Scientist: A loop histidine sits among acidic and hydrophobic side chains at this site on a bacterial DUF2185 domain-containing protein. The binder is a nanobody, numbered sequentially rather than by an antibody scheme.

The target is: MEENKLIPFTDAPDTAVITCCHVTDDGAPVLYVSHDEDDGMWQFLCGGEHSEDEARIVSLRYIYELDHSVGLLKDMPCGSYAERESPAEEWIVNG

The starting nanobody is: QVQLVESGGGSAQPGGSLRLSCAVSGSGFHVFNMGWFRQAPGKQRELVARILKFLGLINYADSVKGRFTISRDNGWNTVYLQSNSLKPEDSAVYYCNVGVIYPGSVELDDYWGQGTQVTVSS

The two are predicted to dock like this:
Amino acid sequence: MEENKLIPFTDAPDTAVITCCHVTDDGAPVLYVSHDEDDGMWQFLCGGEHSEDEARIVSLRYIYELDHSVGLLKDMPCGSYAERESPAEEWIVNG
Amino acid sequence: QVQLVESGGGSAQPGGSLRLSCAVSGSGFHVFNMGWFRQAPGKQRELVARILKFLGLINYADSVKGRFTISRDNGWNTVYLQSNSLKPEDSAVYYCNVGVIYPGSVELDDYWGQGTQVTVSS
Repeated sequence: MEENKLIPFTDAPDTAVITCCHVTDDGAPVLYVSHDEDDGMWQFLCGGEHSEDEARIVSLRYIYELDHSVGLLKDMPCGSYAERESPAEEWIVNG
Repeated sequence: QVQLVESGGGSAQPGGSLRLSCAVSGSGFHVFNMGWFRQAPGKQRELVARILKFLGLINYADSVKGRFTISRDNGWNTVYLQSNSLKPEDSAVYYCNVGVIYPGSVELDDYWGQGTQVTVSS
């Protein structure tokens, strides 16, 4: 069984990504995603305001397992970000 | 391997300015944060300013707000501290600090410069 079929991103499943404690600890949905232009880092955030101590580093697989809908953004280019108002809404991608 | 090279320290008179720089070299990692700490004789090392990859957040110590400005290049290769309106209380050894993430690890690794002296005459 090939591991690549477990997540839709071309990035490896163990790729480090940035999220917030609200997503990892509090069950908040992912409402903001960026694919950063400068280094290709992905950030998966709850969409609220944050302080620095709320940052978390997790694997891409971990985020995908929490919320499969982020896989719809697999082809989002570097320098783009996506937002949605709730998990029931479609992603709006901005370049 | 991450290497940090600090520059721009020295002497200033009260009300003067200095611009500190820290060049980050190496490959195979992502920069998570970069910034500056300082330590005066007999005092604990304290945060001066930091930029995080996380939302681009910038934090300043209360004692430098409005006087110091942290910035970086687009590639996360260099962090700067523009230190204006210097006071004798700003005299300290200033240390560059960089936190990095290596591929396949979710742990943050911290690196420190050797420090550069800033002296503001009293």

How do they meet?

Colleague: The structures and binding effects are all predictions, and however reasonable they look, none is measured. The histidine is target H50, which joins I18, C20, L45, E54 and A55 around the binder's F54 in CDR2. Binder K53 reaches the target's acidic D36, D38 and D39, while CDR1 and CDR3 meet target I57.

Scientist: What happens with F32I in CDR1 and L52R and L57Y in CDR2?

Colleague: Predicted binding is greatly reduced. The smaller I32 keeps target I57 but loses I18. Y57 gains a hydrogen bond to the target's H50 backbone, and R52 lies against target E52 as leucine does. However, binder R50 loses its salt bridge to E52, perhaps because neighbouring arginines interfere. The start remains the running best.

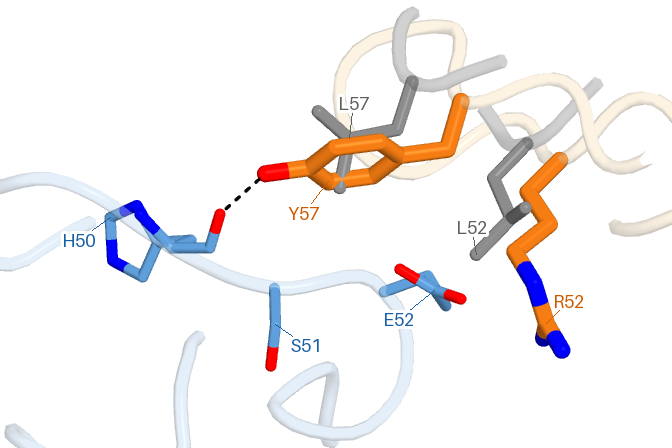
L57Y and L52R near target H50, S51 and E52, with old side chains gray, new ones orange and target residues blue. These views use one predicted model apiece and draw its polar contacts as dashes; the text goes by what most predictions agree on, which may be fewer bonds.

Scientist: And H30N, G56R and V106Y, one in each CDR?

Colleague: Predicted binding is improved, making this the running best. N30 gives up histidine's contacts with target D39 and M41, but R56 forms salt bridges to target D36, D38 and D39, partly replacing those of binder K53. Y106 keeps valine's contacts with target I57 and V58, adds A16 and S59, and hydrogen-bonds to the D14 backbone. Both charge matching and wider coverage could contribute.

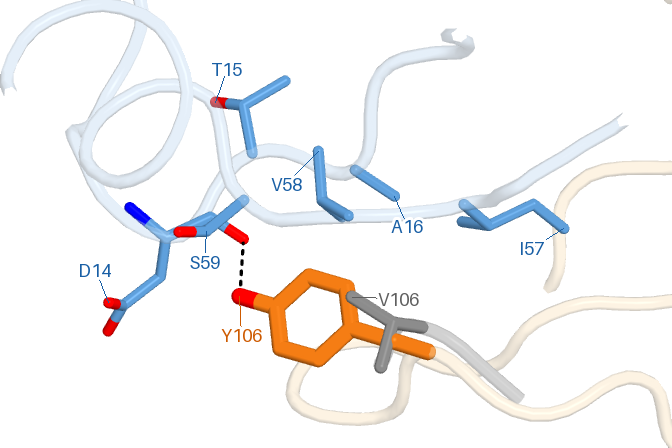
V106Y beside target D14, A16, I57, V58 and S59.

Scientist: What about L52P and F54L in CDR2, with I101G in CDR3?

Colleague: They are predicted to be strongly deleterious. No reliable bound arrangement emerges, so I can only infer why. Leucine removes the ring lying between target I18 and H50, glycine removes a side chain touching target I57, and proline may distort CDR2.

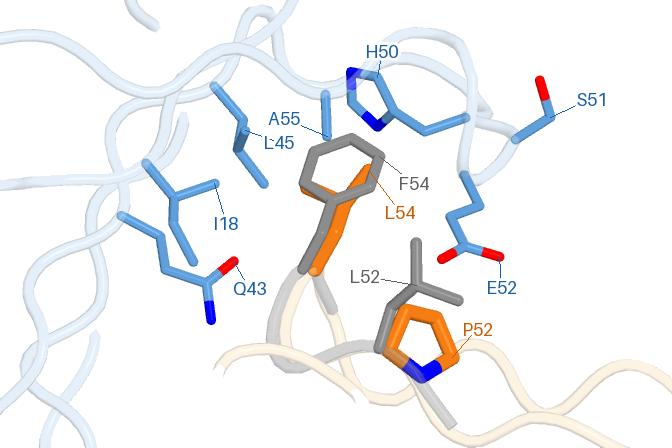
F54L and L52P with target I18, L45, H50 and E52.

Scientist: How do L55H, R56K and L57W fare in CDR2?

Colleague: The modelled interface deteriorates sharply. K56 only grazes target D36, losing arginine's salt bridges despite having the same charge. H55 trades target H50 for target Y32, and W57 touches target H50 instead of S51. Any of these shifts could be costly.

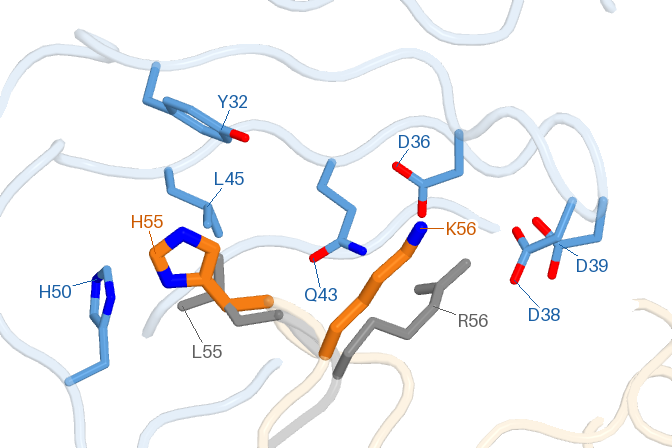
L55H and R56K with target Y32, D36, D38, D39 and H50.

Scientist: And L52T, R56G and N59V, also in CDR2?

Colleague: Predicted binding is essentially unchanged, and the running best stays. T52 scarcely reaches target E52, and V59 replaces a hydrogen bond to it with simple contact. The R56 salt bridges vanish, but binder K53 regains target D36 and D38, which suggests these basic residues can cover for each other.

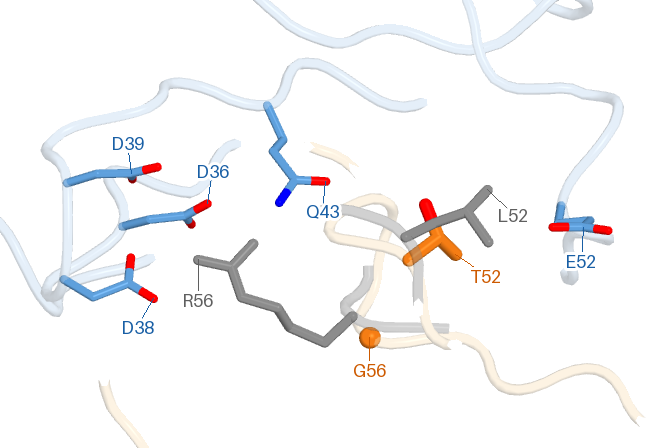
R56G and L52T with target D36, D38, D39 and E52.

Scientist: What comes of F32W, L55F and Y106L?

Colleague: This mutant is predicted to be deleterious. L106 loses tyrosine's hydrogen bond to target D14 and its contact with S59. W32 exchanges target M41 for A55, and F55 adds target E49, but these new contacts evidently bring no net gain.

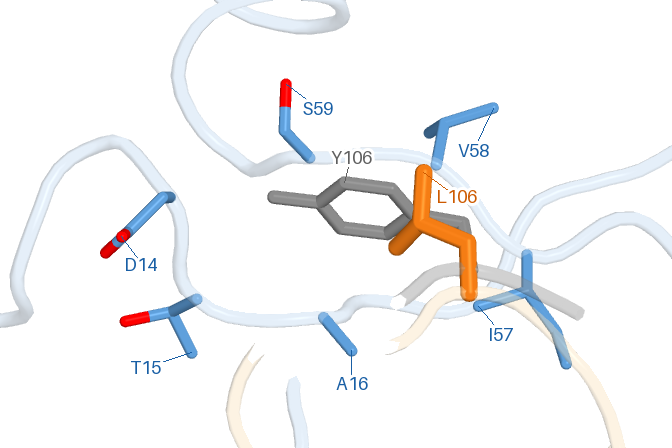
Y106L beside target D14, A16, I57, V58 and S59.

Scientist: Suppose CDR2 takes L52M, F54L and L57I?

Colleague: Predicted binding is much reduced. M52 still meets target E52, and the new isoleucine adds target H50. L54, though, keeps only target I18, L45 and A55, losing C20, H50 and E54. Leucine probably underfills the space, although the mutation isn't tested alone.

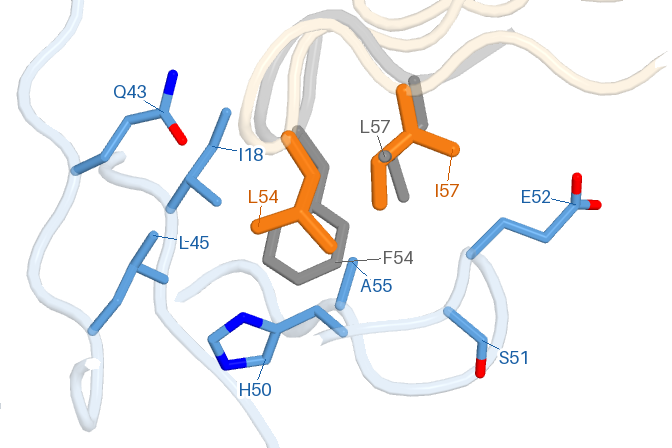
F54L and L57I with target I18, L45, H50, S51 and A55.

Scientist: What about F54D, with Y106R and L108E in CDR3?

Colleague: The modelled interface deteriorates severely, with no dependable placement of the nanobody. In the running best, F54 meets target I18 and L45, while Y106 and L108 rest against target I57. Charges are expensive to bury against such nonpolar surfaces, which may explain it.

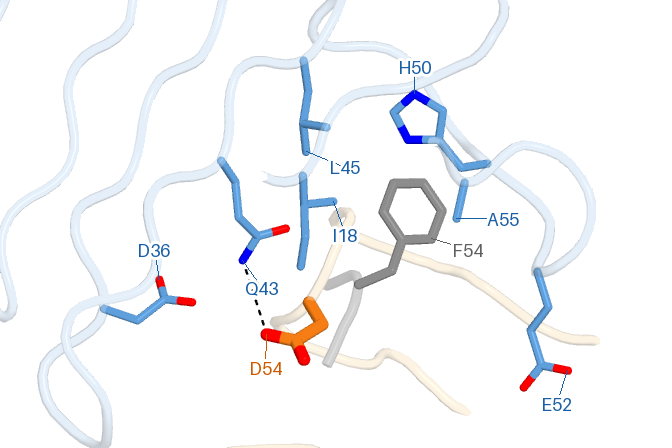
F54D with target I18, L45, H50 and A55.

Scientist: And F54W, L57R and L108I?

Colleague: Together they are predicted to be highly deleterious. W54 keeps most of phenylalanine's neighbours, trading target C20 for E52. R57 swaps contact with target S51 for a hydrogen bond to the H50 backbone, and I108 still touches target I57. The contacts don't explain so large a drop, though the bigger ring may fit poorly.

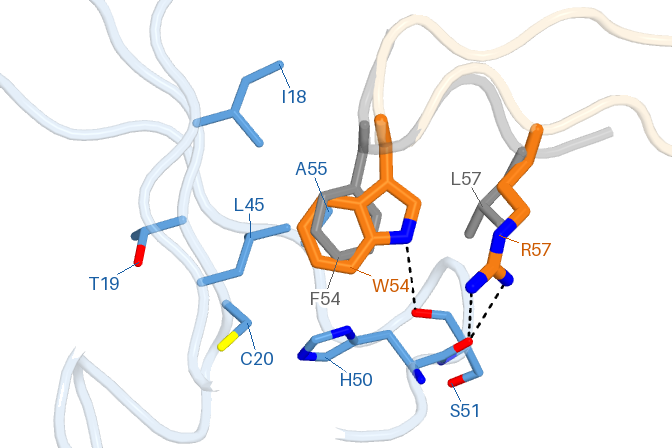
F54W and L57R with target I18, C20, L45, H50 and S51.

Scientist: What does L55D do alone in CDR2?

Colleague: The modelled interface improves, and D55 joins the running best. Like leucine, it touches target L45 and H50 and makes a backbone hydrogen bond to Q43, but it also hydrogen-bonds to H50. That polar pairing plausibly outweighs what is lost nearby: binder K53 leaves target I18 and M41, and binder R56 leaves target D38.

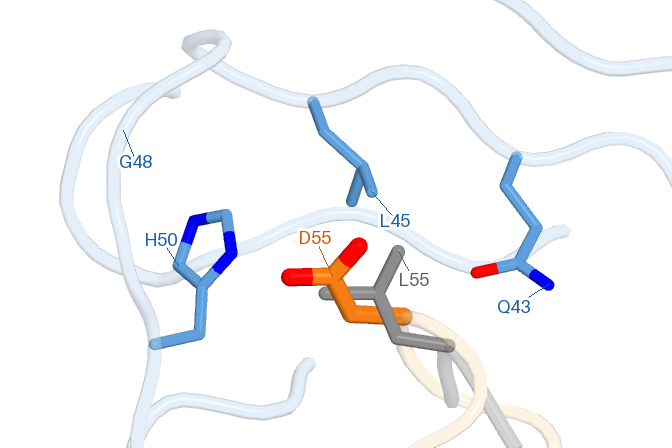
L55D beside target Q43, L45, G48 and H50.

Scientist: And F32W alone in CDR1?

Colleague: Predicted binding is sharply reduced. Tryptophan keeps phenylalanine's contacts with target I18 and I57 and adds A55, so lost contacts aren't the explanation. Its double ring may be too bulky here.

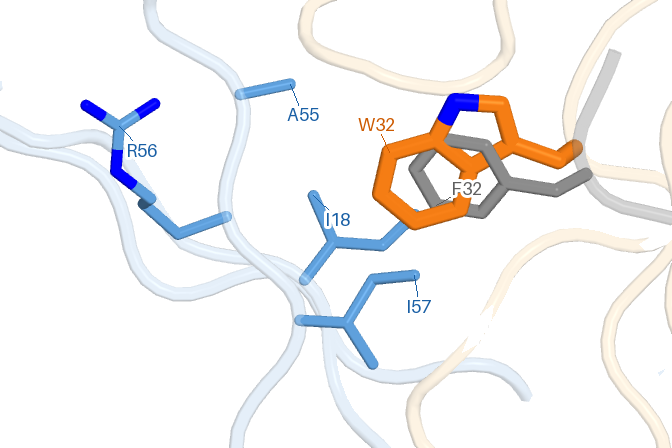
F32W beside target I18, A55 and I57.

Scientist: How about S105T in CDR3?

Colleague: It is predicted to be neutral and isn't kept. Serine and threonine both just brush target A16, so the extra methyl probably has little to engage. Binder K53 gains a salt bridge to target D38 without evident benefit.

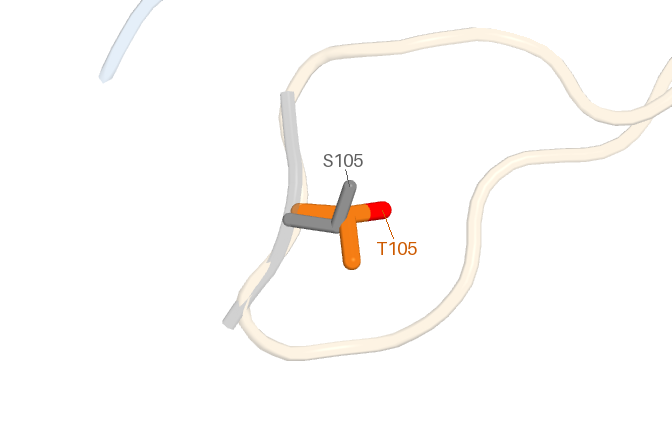
S105T, with no target residue near enough to draw.

Scientist: What follows from L52I, D55S and L57R?

Colleague: The modelled interface deteriorates greatly. S55 retains the backbone bond to target Q43 but loses L45 and H50, including the hydrogen bond to the histidine. I52 stays against target E52, while R57 again trades target S51 for the H50 backbone. Either losing aspartate or introducing arginine could be responsible.

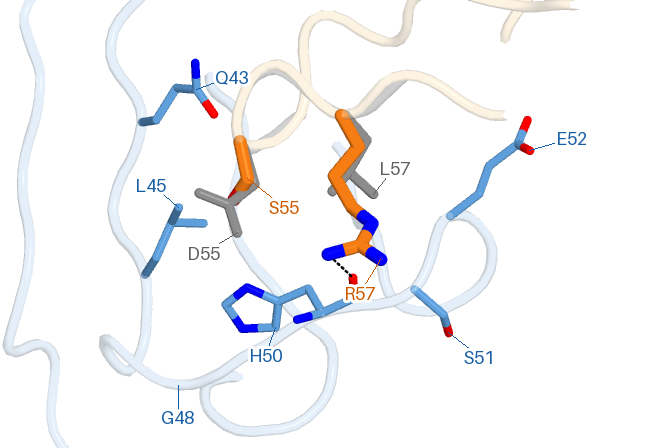
D55S and L57R with target Q43, L45, H50 and S51.

Scientist: And R50L in CDR2, with I101T and Y106W?

Colleague: Predicted binding is reduced. Uncharged L50 cannot keep the salt bridge to target E52. W106 covers tyrosine's patch but lacks its hydrogen bond to target D14, while T101 still meets target I57. The missing polar interactions are the likely cost.

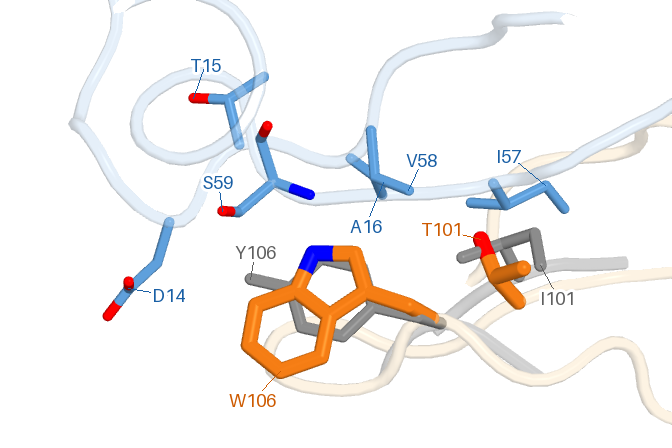
Y106W and I101T with target D14, A16, I57, V58 and S59.

Scientist: What about V31P and N33Y in CDR1, with L108Y?

Colleague: The combination is predicted to be beneficial and becomes the running best. Direct contacts hardly explain it: P31 skims target D38 and D39, Y33 has no stable partner, and Y108 touches target I57 less than leucine does. Binder N30 now hydrogen-bonds to target D39 and meets M41, while framework R72 and W76 lose polar bonds to target D38. CDR1 may settle differently, but no single mutation can take the credit.

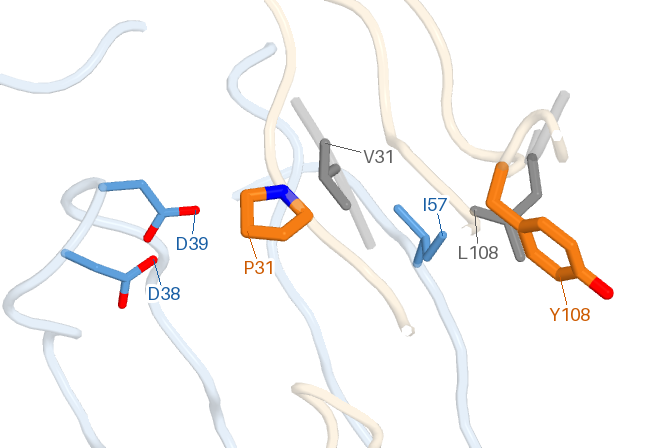
L108Y and V31P with target D38, D39 and I57.

Scientist: How do K53R, D55S and Y106F fare?

Colleague: Predicted binding is heavily reduced. R53 keeps salt bridges to target D36 and D39 but loses D38. S55 still hydrogen-bonds to target H50 this time, but leaves L45. F106, lacking the hydroxyl, loses the bond to target D14. Modest losses may add up.

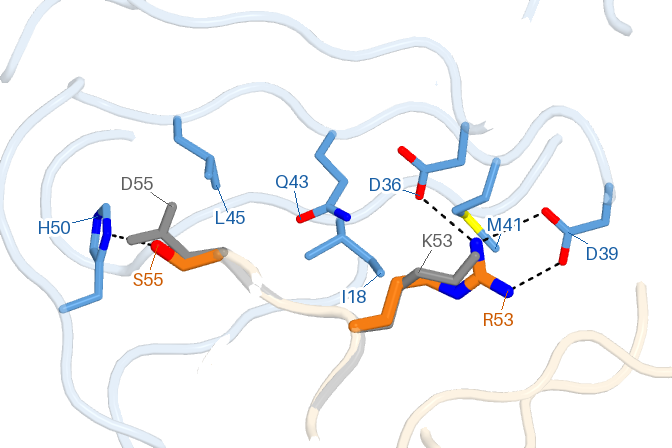
K53R and D55S with target D36, D39, Q43, L45 and H50.

Scientist: And F32Y by itself?

Colleague: Predicted binding is about unchanged, so the running best keeps phenylalanine. Either ring lies against target I18 and I57. The added hydroxyl seems tolerated, but finds no hydrogen-bond partner on the target.

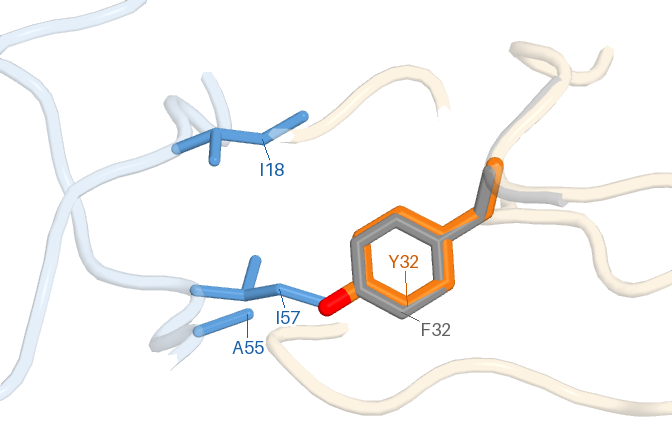
F32Y beside target I18, A55 and I57.

Scientist: What happens with N30D, I101P and Y106N?

Colleague: This mutant is predicted to be severely deleterious. D30 replaces a hydrogen bond to target D39 with a like charge close by, which is probably repulsive. P101 still touches target I57, but N106 holds none of tyrosine's contacts. Binder K53 also loses its salt bridges to target D36 and D38.

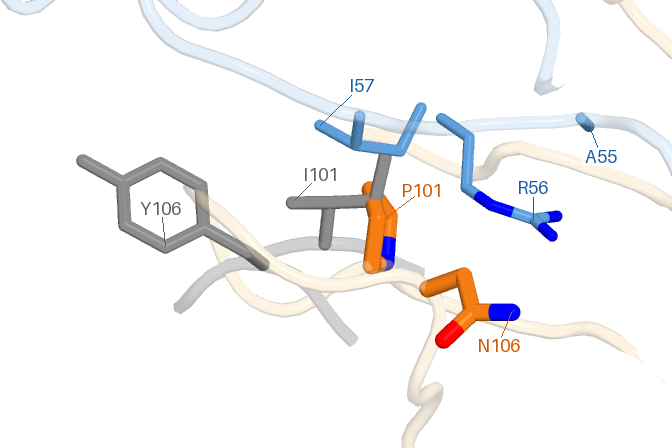
Y106N and I101P near target A55, R56 and I57, with the old binder laid onto the new pose.

Scientist: And N30E, F32N and L57F?

Colleague: The modelled interface deteriorates drastically, leaving no trustworthy complex to inspect. E30 might repel target D39, N32 removes the ring against target I18 and I57, and F57 may be too large where leucine meets target H50, S51 and E52.

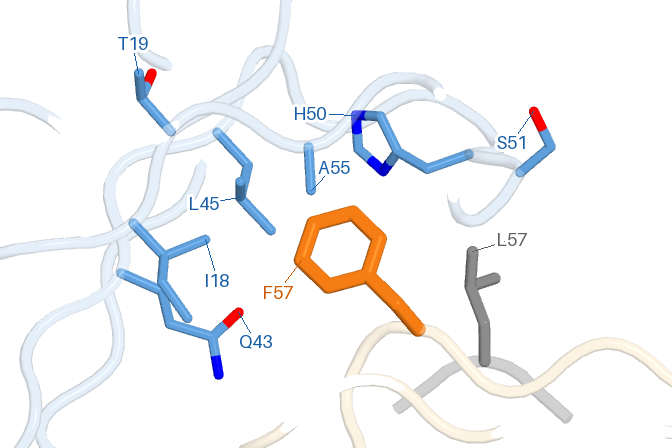
L57F with target Q43, L45, H50 and S51.

Scientist: Which design is best overall?

Colleague: The one carrying H30N, V31P, N33Y, L55D, G56R, V106Y and L108Y. Its predicted binding is greatly improved over the start, and its interface is modelled with confidence.

Its sequence is: QVQLVESGGGSAQPGGSLRLSCAVSGSGFNPFYMGWFRQAPGKQRELVARILKFDRLINYADSVKGRFTISRDNGWNTVYLQSNSLKPEDSAVYYCNVGVIYPGSYEYDDYWGQGTQVTVSS

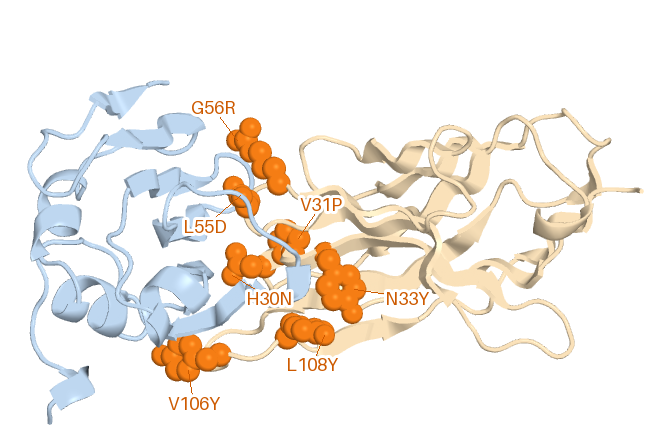
The whole final complex, with the target pale blue, the binder pale orange and side chains that differ from the start as orange spheres.

Scientist: So what does this target want from a binder?

Colleague: The predictions favor single aromatic rings on its hydrophobic patches: phenylalanine at binder 54 among target I18, L45 and H50, phenylalanine or tyrosine at binder 32 against target I18 and I57, and tyrosine at binder 106, where it can also hydrogen-bond to the target's D14 backbone.

Around those rings, they favor matched polar groups. Binder D55 pairs with target H50, the only gain traced to a single mutation. Binder K53 faces the target's aspartates, N30 bonds to target D39, and R50 pairs with target E52, whereas binder R56 appears dispensable. Leucines at binder 52 and 57 and isoleucine at 101 complete the surface.

They disfavor tryptophan at binder 32. Less certainly, since these mutations come in groups, they also argue against replacing F54 or Y106, putting arginine or an aromatic at binder 57, and placing an acid at binder 30 beside target D39.